Swapping residues in a nanobody against arsenate reductase

The target is arsenate reductase from Oceanobacillus iheyensis.

Target sequence: MSKKIIYFLCTGNSCRSQMAEGWGKKILGEEWDVYSAGIEAHGLNPNAIKAMREVDIDITNQTSDQIDKDILNKADFVVTLCGDAKDKCPMTPPHVKRDHWGFEDPAKAQGTEEEKWTVFQQVRDKIGDRIKVFAKTGE

Starting nanobody, numbered sequentially along the chain: QWQLVESGGGLVQAGGSLRLSCTASGFTFSDADMGWYRQTAGNEREWVAFILFIGLDFYADSVKGRFTISRDNAKNTVYLQMNSLKPEDTAVYYCAATTFEREPYSWGQGTPVTVSS

The two are predicted to dock like this:
């Protein structure tokens, strides 16, 4: 039985879409093949690895990739995660089902180191909660 | 305001070629995703081709291998090269544009294409 494809996209594929891939593989992996990408490949952020490890998800083998045309064309569902006004978030071709779940970029959080880390954890958890909703409702 | 102006349509014999152009103004063209649709009388508009602002191109199955979409950001222009034309390709062809922040699509006036057998 072939699985459906879900593709999580953001600008750099370093934080939000990487954490979404990690959550998606754990929560959706029975029915879905899960990928992530960005307009640019900025590398997997160490704080994303650390944040996901706190929830027992190891993303160290995930890669930071630019959008793959074949995956995008074949995707059953595409989710864009960009939340800042200046983010350049890719659109999909018209035949591809898509949704937008905007989240702030935790790498750009301001404040003390502790406050910045709290933002990272909050964004991680918001992404996880949103994916749990998708798993139950299909949207 | 966004404006899209199609050109290049006309009458061509089956097996022939046409190149459609769509010149855009009123928005940052390099940030826009561009597409071509077509419509015959009494039917819904049919997607033909789409090109993302990052340059990735996609095609409907009915035109794959025969049509090529491309863009020239310096000229604010998107093109549709139509080769090996068939009578079934007869339609009014519409240029479409969108950005992440703008829904629904913006449309041109259309350019008619007739392919004679």
């Amino acid at each position: 039985m072939s699985k459906k494809i879900i593709y999580f996209l953001c600008t750099g594929n370093s934080c939000r879409s990487q954490m979404a891939e990690g959550w998606g593989k754990k929560i959706l992996g029975e029915e879905w093949d899960v990928y992530s990408a960005g307009i640019e490949a900025h590398g997997l952020n160490p704080n994303a690895i650390k944040a996901m490890r706190e929830v027992d998800i190891d993303i160290t083998n995930q890669t930071s990739d630019q959008i793959d045309k074949d995956i995008l064309n074949k995707a059953d569902f595409v989710v864009t995660l960009c939340g800042d006004a200046k983010d350049k978030c890719p659109m999909t071709p018209p035949h591809v089902k898509r949704d937008h779940w905007g989240f702030e970029d935790p790498a750009k959080a301001q404040g003390t180191e502790e406050e910045k880390w709290t933002v990272f954890q909050q964004v991680r958890d918001k992404i996880g909660d949103r994916i749990k909703v998708f798993a139950k409702t299909g949207e | 305001q966004w404006q899209l102006v199609e050109s290049g349509g006309g009458l061509v014999q089956a097996g022939g070629s046409l190149r459609l152009s769509c010149t855009a103004s009123g928005f940052t063209f390099s940030d826009a995703d561009m597409g071509w649709y077509r419509q015959t009388a009494g039917n819904e508009r049919e997607w033909v081709a789409f090109i993302l602002f990052i340059g990735l191109d996609f095609y409907a199955d009915s035109v794959k291998g025969r049509f090529t979409i491309s863009r020239d950001n310096a000229k604010n222009t998107v093109y549709l090269q139509m080769n090996s034309l068939k009578p079934e390709d007869t339609a009014v062809y519409y240029c479409a544009a969108t950005t992440f922040e703008r829904e629904p699509y913006s449309w041109g006036q259309g350019t008619p294409v007739t392919v004679s057998s």

All structures and binding changes here are computed predictions, not lab measurements.

Q: Which way does predicted affinity move with D57E in the nanobody's CDR2 loop and T98I in CDR3?

A: It stays about level, so the starting sequence remains the working design. E57 keeps the backbone hydrogen bond to target K69 but loses the salt bridge, despite carrying the same charge. I98 reaches target M91, where threonine had no steady partner. Elsewhere, binder D31 loses its salt bridge to target K88 while binder F53, I54 and F100 add contacts, so gains and losses may cancel.

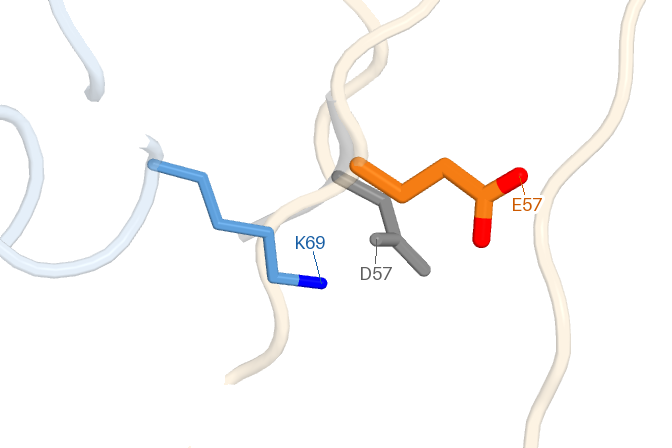
D57E beside target K69, with the old side chain gray, the new one orange and target residues blue. These views use one predicted model apiece and draw its polar contacts as dashes; the discussion ignores those that don't recur across predictions.

Q: Is the CDR2 mutant F53M, D57Q an improvement over the working design?

A: No, it is a predicted step backward. Binder F53 lay against target I39, K88 and P90, and flexible methionine may replace that flat ring poorly. Glutamine also removes the charge that paired with target K69. The mutant cannot be placed reliably on the target, so both explanations are inferences from the old contacts.

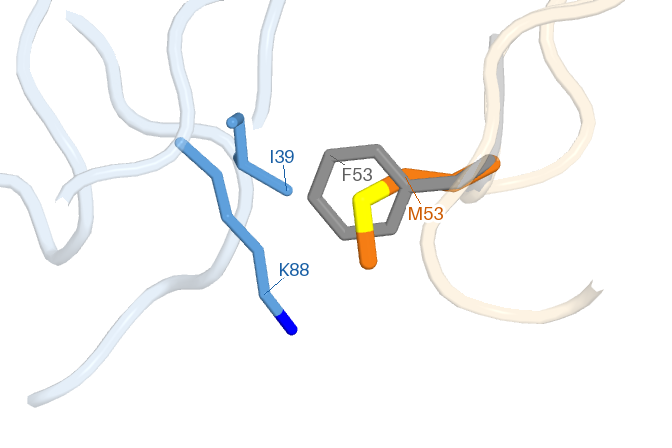
F53M near target I39 and K88, with the old binder laid onto the new pose.

Q: Is binding diminished by D31T in CDR1 together with F58M in CDR2?

A: Yes, predicted binding is greatly diminished, and the docking becomes uncertain. Threonine cannot form D31's salt bridge with target K88. The F58 ring spanned target K69, L72, N73 and P93, a patch that a narrower side chain may struggle to cover. Either loss could be responsible.

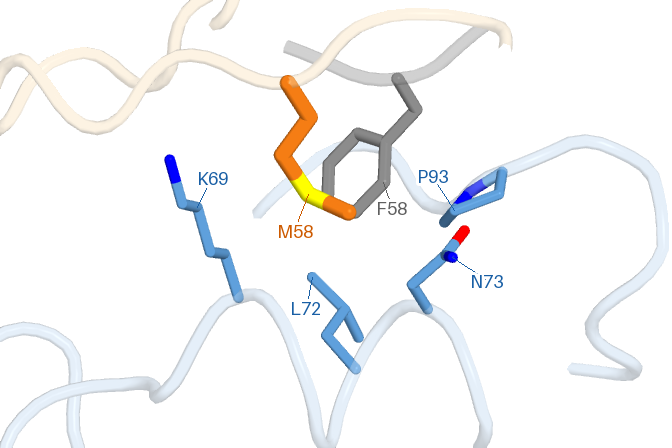
F58M among target K69, L72, N73 and P93.

Q: Is the CDR3 mutant T98A, E101R a stronger binder?

A: Yes, it is predicted to be stronger, and it becomes the working design. Alanine settles against target M91, offering that greasy side chain a small nonpolar neighbor. Binder E101 only grazed target A85, while R101 brushes D84, A85 and D87. A positive charge plausibly suits those aspartates better than a negative one, although no salt bridge appears and neither swap can take sole credit.

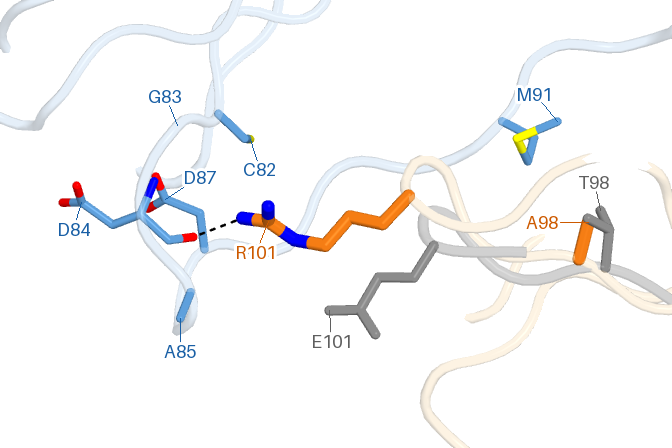
E101R and T98A with target D84, A85, D87 and M91.

Q: Where does predicted affinity go with F58T and R101T?

A: Sharply downward, leaving no trustworthy bound structure. Threonine is probably too small to cover the target surface around L72 and P93 as F58 did. The other swap removes the positive charge near target D84 and D87, which may add to the cost.

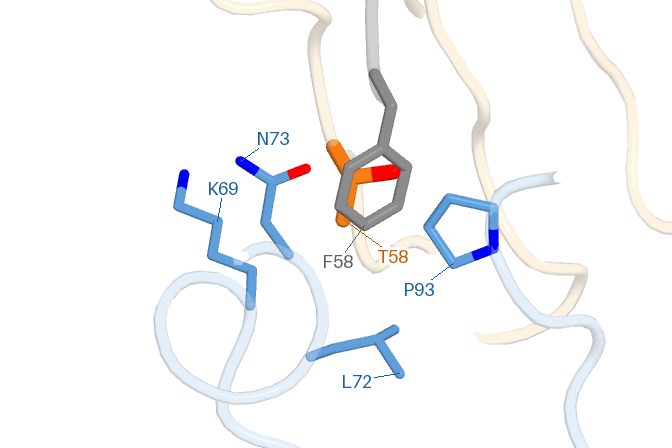
F58T facing target K69, L72, N73 and P93.

Q: Do D33W in CDR1 and F100W in CDR3 improve on the working design?

A: No, the prediction is a long step backward. Binder D33 touched target M91 and hydrogen-bonded to its backbone, while binder F100 nestled among target C82, D87, K88, C89 and H100. Tryptophan may be too bulky for one or both spaces, but the modelled complex is too uncertain to show it.

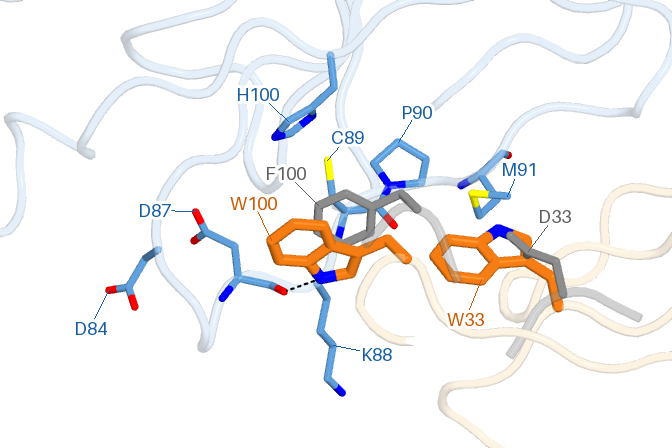
F100W and D33W with target D87, K88, C89, M91 and H100.

Q: Does binding suffer with D57Q and F58S?

A: Yes, predicted binding falls steeply, and the nanobody finds no convincing placement. Target K69 had both a salt bridge from binder D57 and a ring to lean on in binder F58, and these swaps remove both. Methionine, threonine and serine at 58 have now all accompanied large losses, which suggests the ring matters, though each came with another swap.

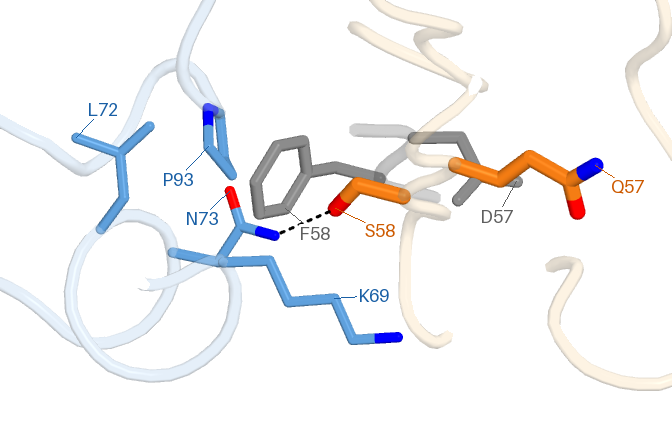
F58S and D57Q beside target K69, L72, N73 and P93.

Q: Do D31G in CDR1 and T99L in CDR3 make a stronger binder?

A: No, the mutant is predicted to be far weaker. Glycine gives up the salt bridge to target K88 and may loosen its loop. Binder T99 only skimmed target M91, and a larger leucine might disturb CDR3. Without a dependable structure, the new contacts are unknown.

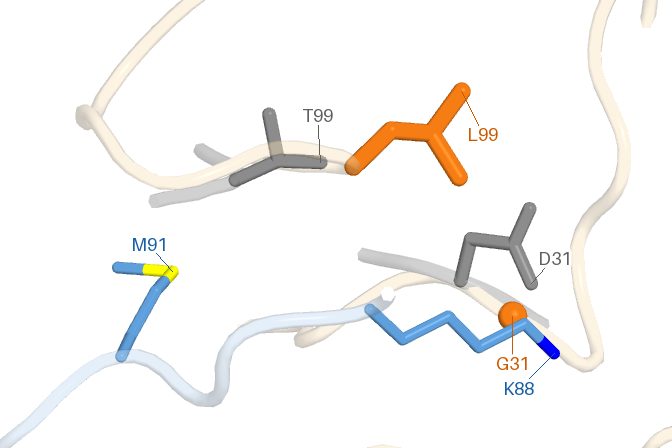
D31G and T99L with target K88 and M91.

Q: In which direction do the CDR3 swaps A98I and P104R move predicted affinity?

A: Downward. Binder residue 98 touches target M91 before and after, and residue 104 has no steady contact either way. The changes lie nearby: binder D33 and F50 stop packing against target M91 and binder L52 leaves target P90, while binder L56, F100 and R101 gain contacts. Isoleucine may crowd its present neighbors around M91, but this mixed picture does not clearly explain the drop.

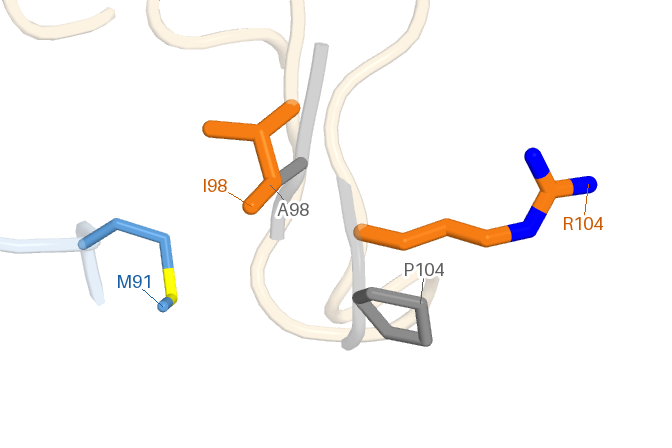
A98I and P104R with target M91.

Q: Is D57Q, paired with Y105F in CDR3, an improvement?

A: No, it is predicted to be on par, and the working design stays. Q57 loses the salt bridge to target K69 but keeps the backbone hydrogen bond. Binder Y105 only brushed target M91 and P94, and F105 still brushes M91. The charge at 57 therefore looks dispensable here, though a new hydrogen bond from binder R101 to the target's A85 backbone may compensate. That shifts suspicion in the earlier D57Q mutants toward F53M and F58S.

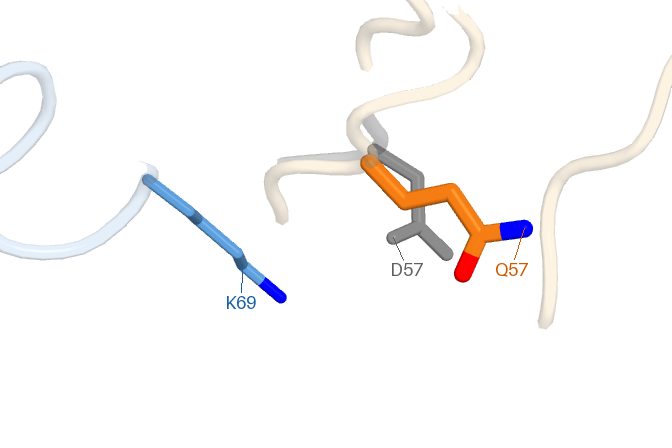
D57Q next to target K69.

Q: Is binding diminished with L52N in CDR2 and R101F in CDR3?

A: Yes, the predicted loss is large, and the binding position is no longer clear. Binder L52 rested on target P90, a nonpolar ring that polar asparagine should suit less well. Phenylalanine at 101 brings an uncharged, greasy group to a position near target D84 and D87. Either mismatch could contribute.

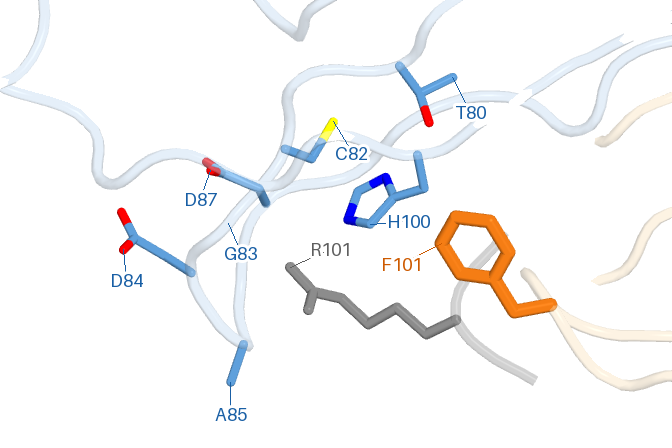
R101F near target C82, D84, A85, D87 and H100.

Q: Is the D33S, A98I mutant a stronger binder?

A: Yes, it is modelled as stronger, and both swaps enter the working design. S33 loses the hydrogen bond to the target's M91 backbone, but both new side chains lie against that residue. Binder L52 shifts from target P90 to M91 and T92, which binder F50 releases, and binder F53 also reaches M91. Since A98I was earlier part of a loss, the smaller, neutral serine may be what lets this cluster settle, though that mutant also carried P104R.

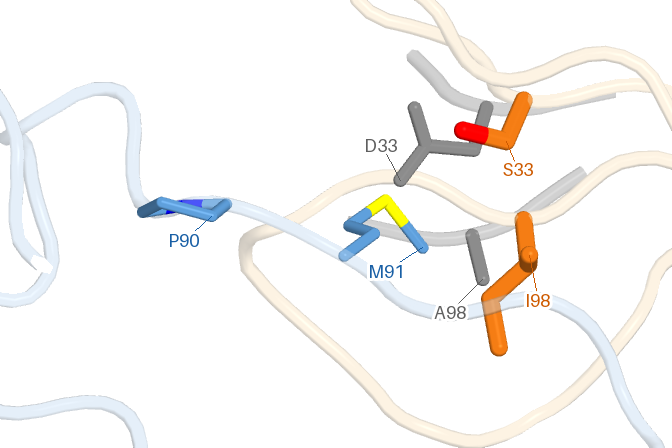
D33S and A98I beside target P90 and M91.

Q: Which way does predicted affinity move with I98A and P104R?

A: Upward, making this the working design. Alanine only grazes target M91, where isoleucine pressed against it, and R104, like the proline, has no steady target partner. Binder F100 leaves target K88 and M91 and regains target H100. A smaller residue at 98, or the removal of a rigid proline, may let CDR3 sit differently, but the direct contacts do not explain the gain.

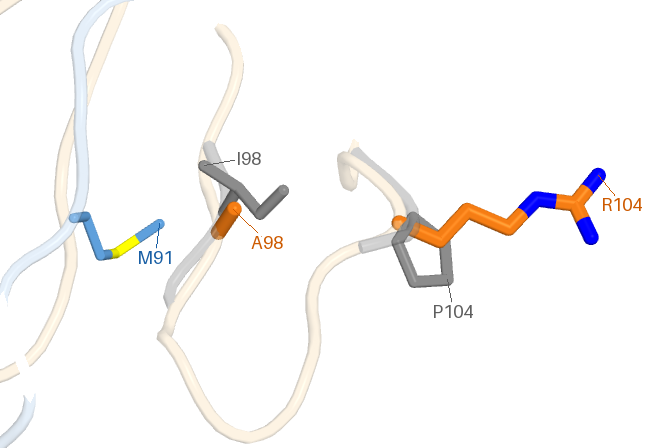
I98A and P104R with target M91.

Q: Is the D31W, R101M mutant an improvement over the working design?

A: No, it is predicted to be far worse. W31 lies against target K88 but cannot keep the salt bridge. M101 rests on target K86 and D87, where arginine only skimmed A85 and D87. Both new residues make contact, yet both discard a charge opposite to one on the nearby target surface. Charge matching may be worth more here than added packing.

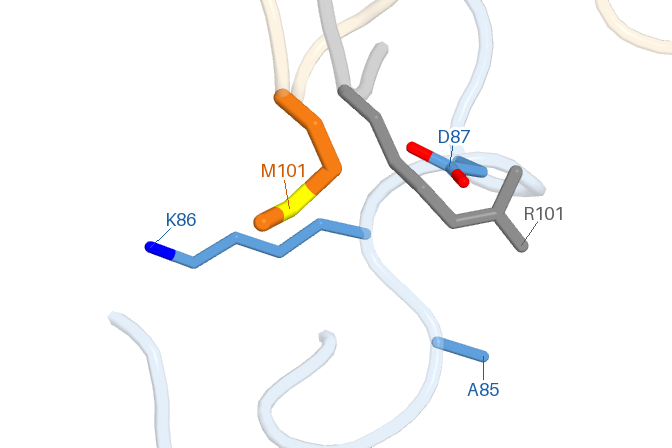
R101M beside target A85, K86 and D87.

Q: Do F53Q and D57Q diminish binding?

A: Yes, predicted binding drops a long way. Q53 keeps contact with target M91 and hydrogen-bonds to the C89 backbone, but loses the ring's contact with I39. Q57 again retains only the backbone hydrogen bond to target K69. Farther off, binder D31 loses its salt bridge, and binder W47 and F58 leave target H95. Because D57Q was tolerated alongside Y105F, losing the ring is the likelier cause.

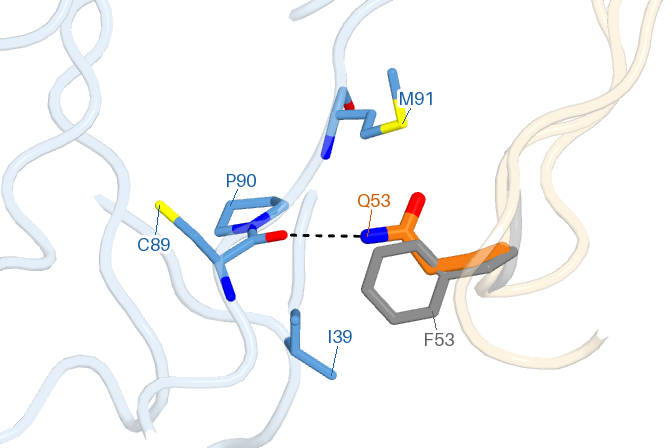
F53Q among target I39, C89, P90 and M91.

The best design overall carries D33S, T98A, E101R and P104R. It is predicted to bind far better than the start, with a confidently modelled interface.

Final sequence: QWQLVESGGGLVQAGGSLRLSCTASGFTFSDASMGWYRQTAGNEREWVAFILFIGLDFYADSVKGRFTISRDNAKNTVYLQMNSLKPEDTAVYYCAAATFRRERYSWGQGTPVTVSS

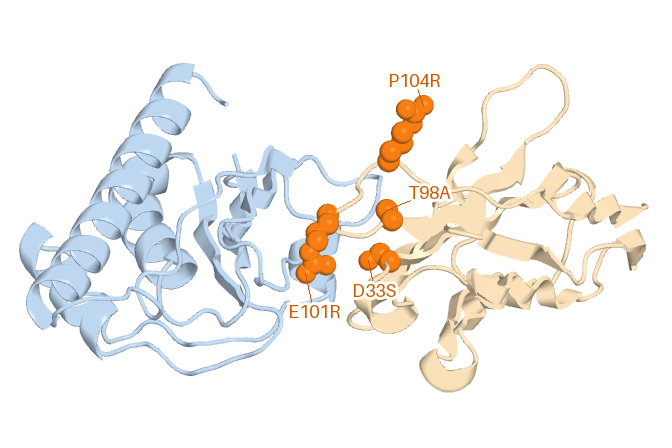
The whole final complex, with the target pale blue, the binder pale orange and side chains that differ from the start as orange spheres.

The predictions favor a binder that covers the target's M91 to H95 loop and its surroundings with aromatic and nonpolar side chains. CDR2 supplies most of them: L52 and F53 meet target M91, F53 and I54 meet I39, L56 meets I67 and K69, and F58 spans K69, L72, N73, P93 and H95. Binder F50 and framework W47 cover target P93 to H95, while binder F100 meets target C89 and H100. Beside target M91, the best combination is small, with serine at binder position 33 and alanine at 98, although isoleucine can fit at 98.

Around that core, the predictions favor aspartate at binder position 31 for target K88, and arginine at 101 near target D84 and D87. Binder position 57 keeps its backbone hydrogen bond to target K69 with several side chains, and binder R104 has no evident direct role. The swaps to avoid, all judged in pairs, are those that replace the rings at 53 and 58, remove the charges at 31 and 101, make 52 polar, or put tryptophan at 33 and 100.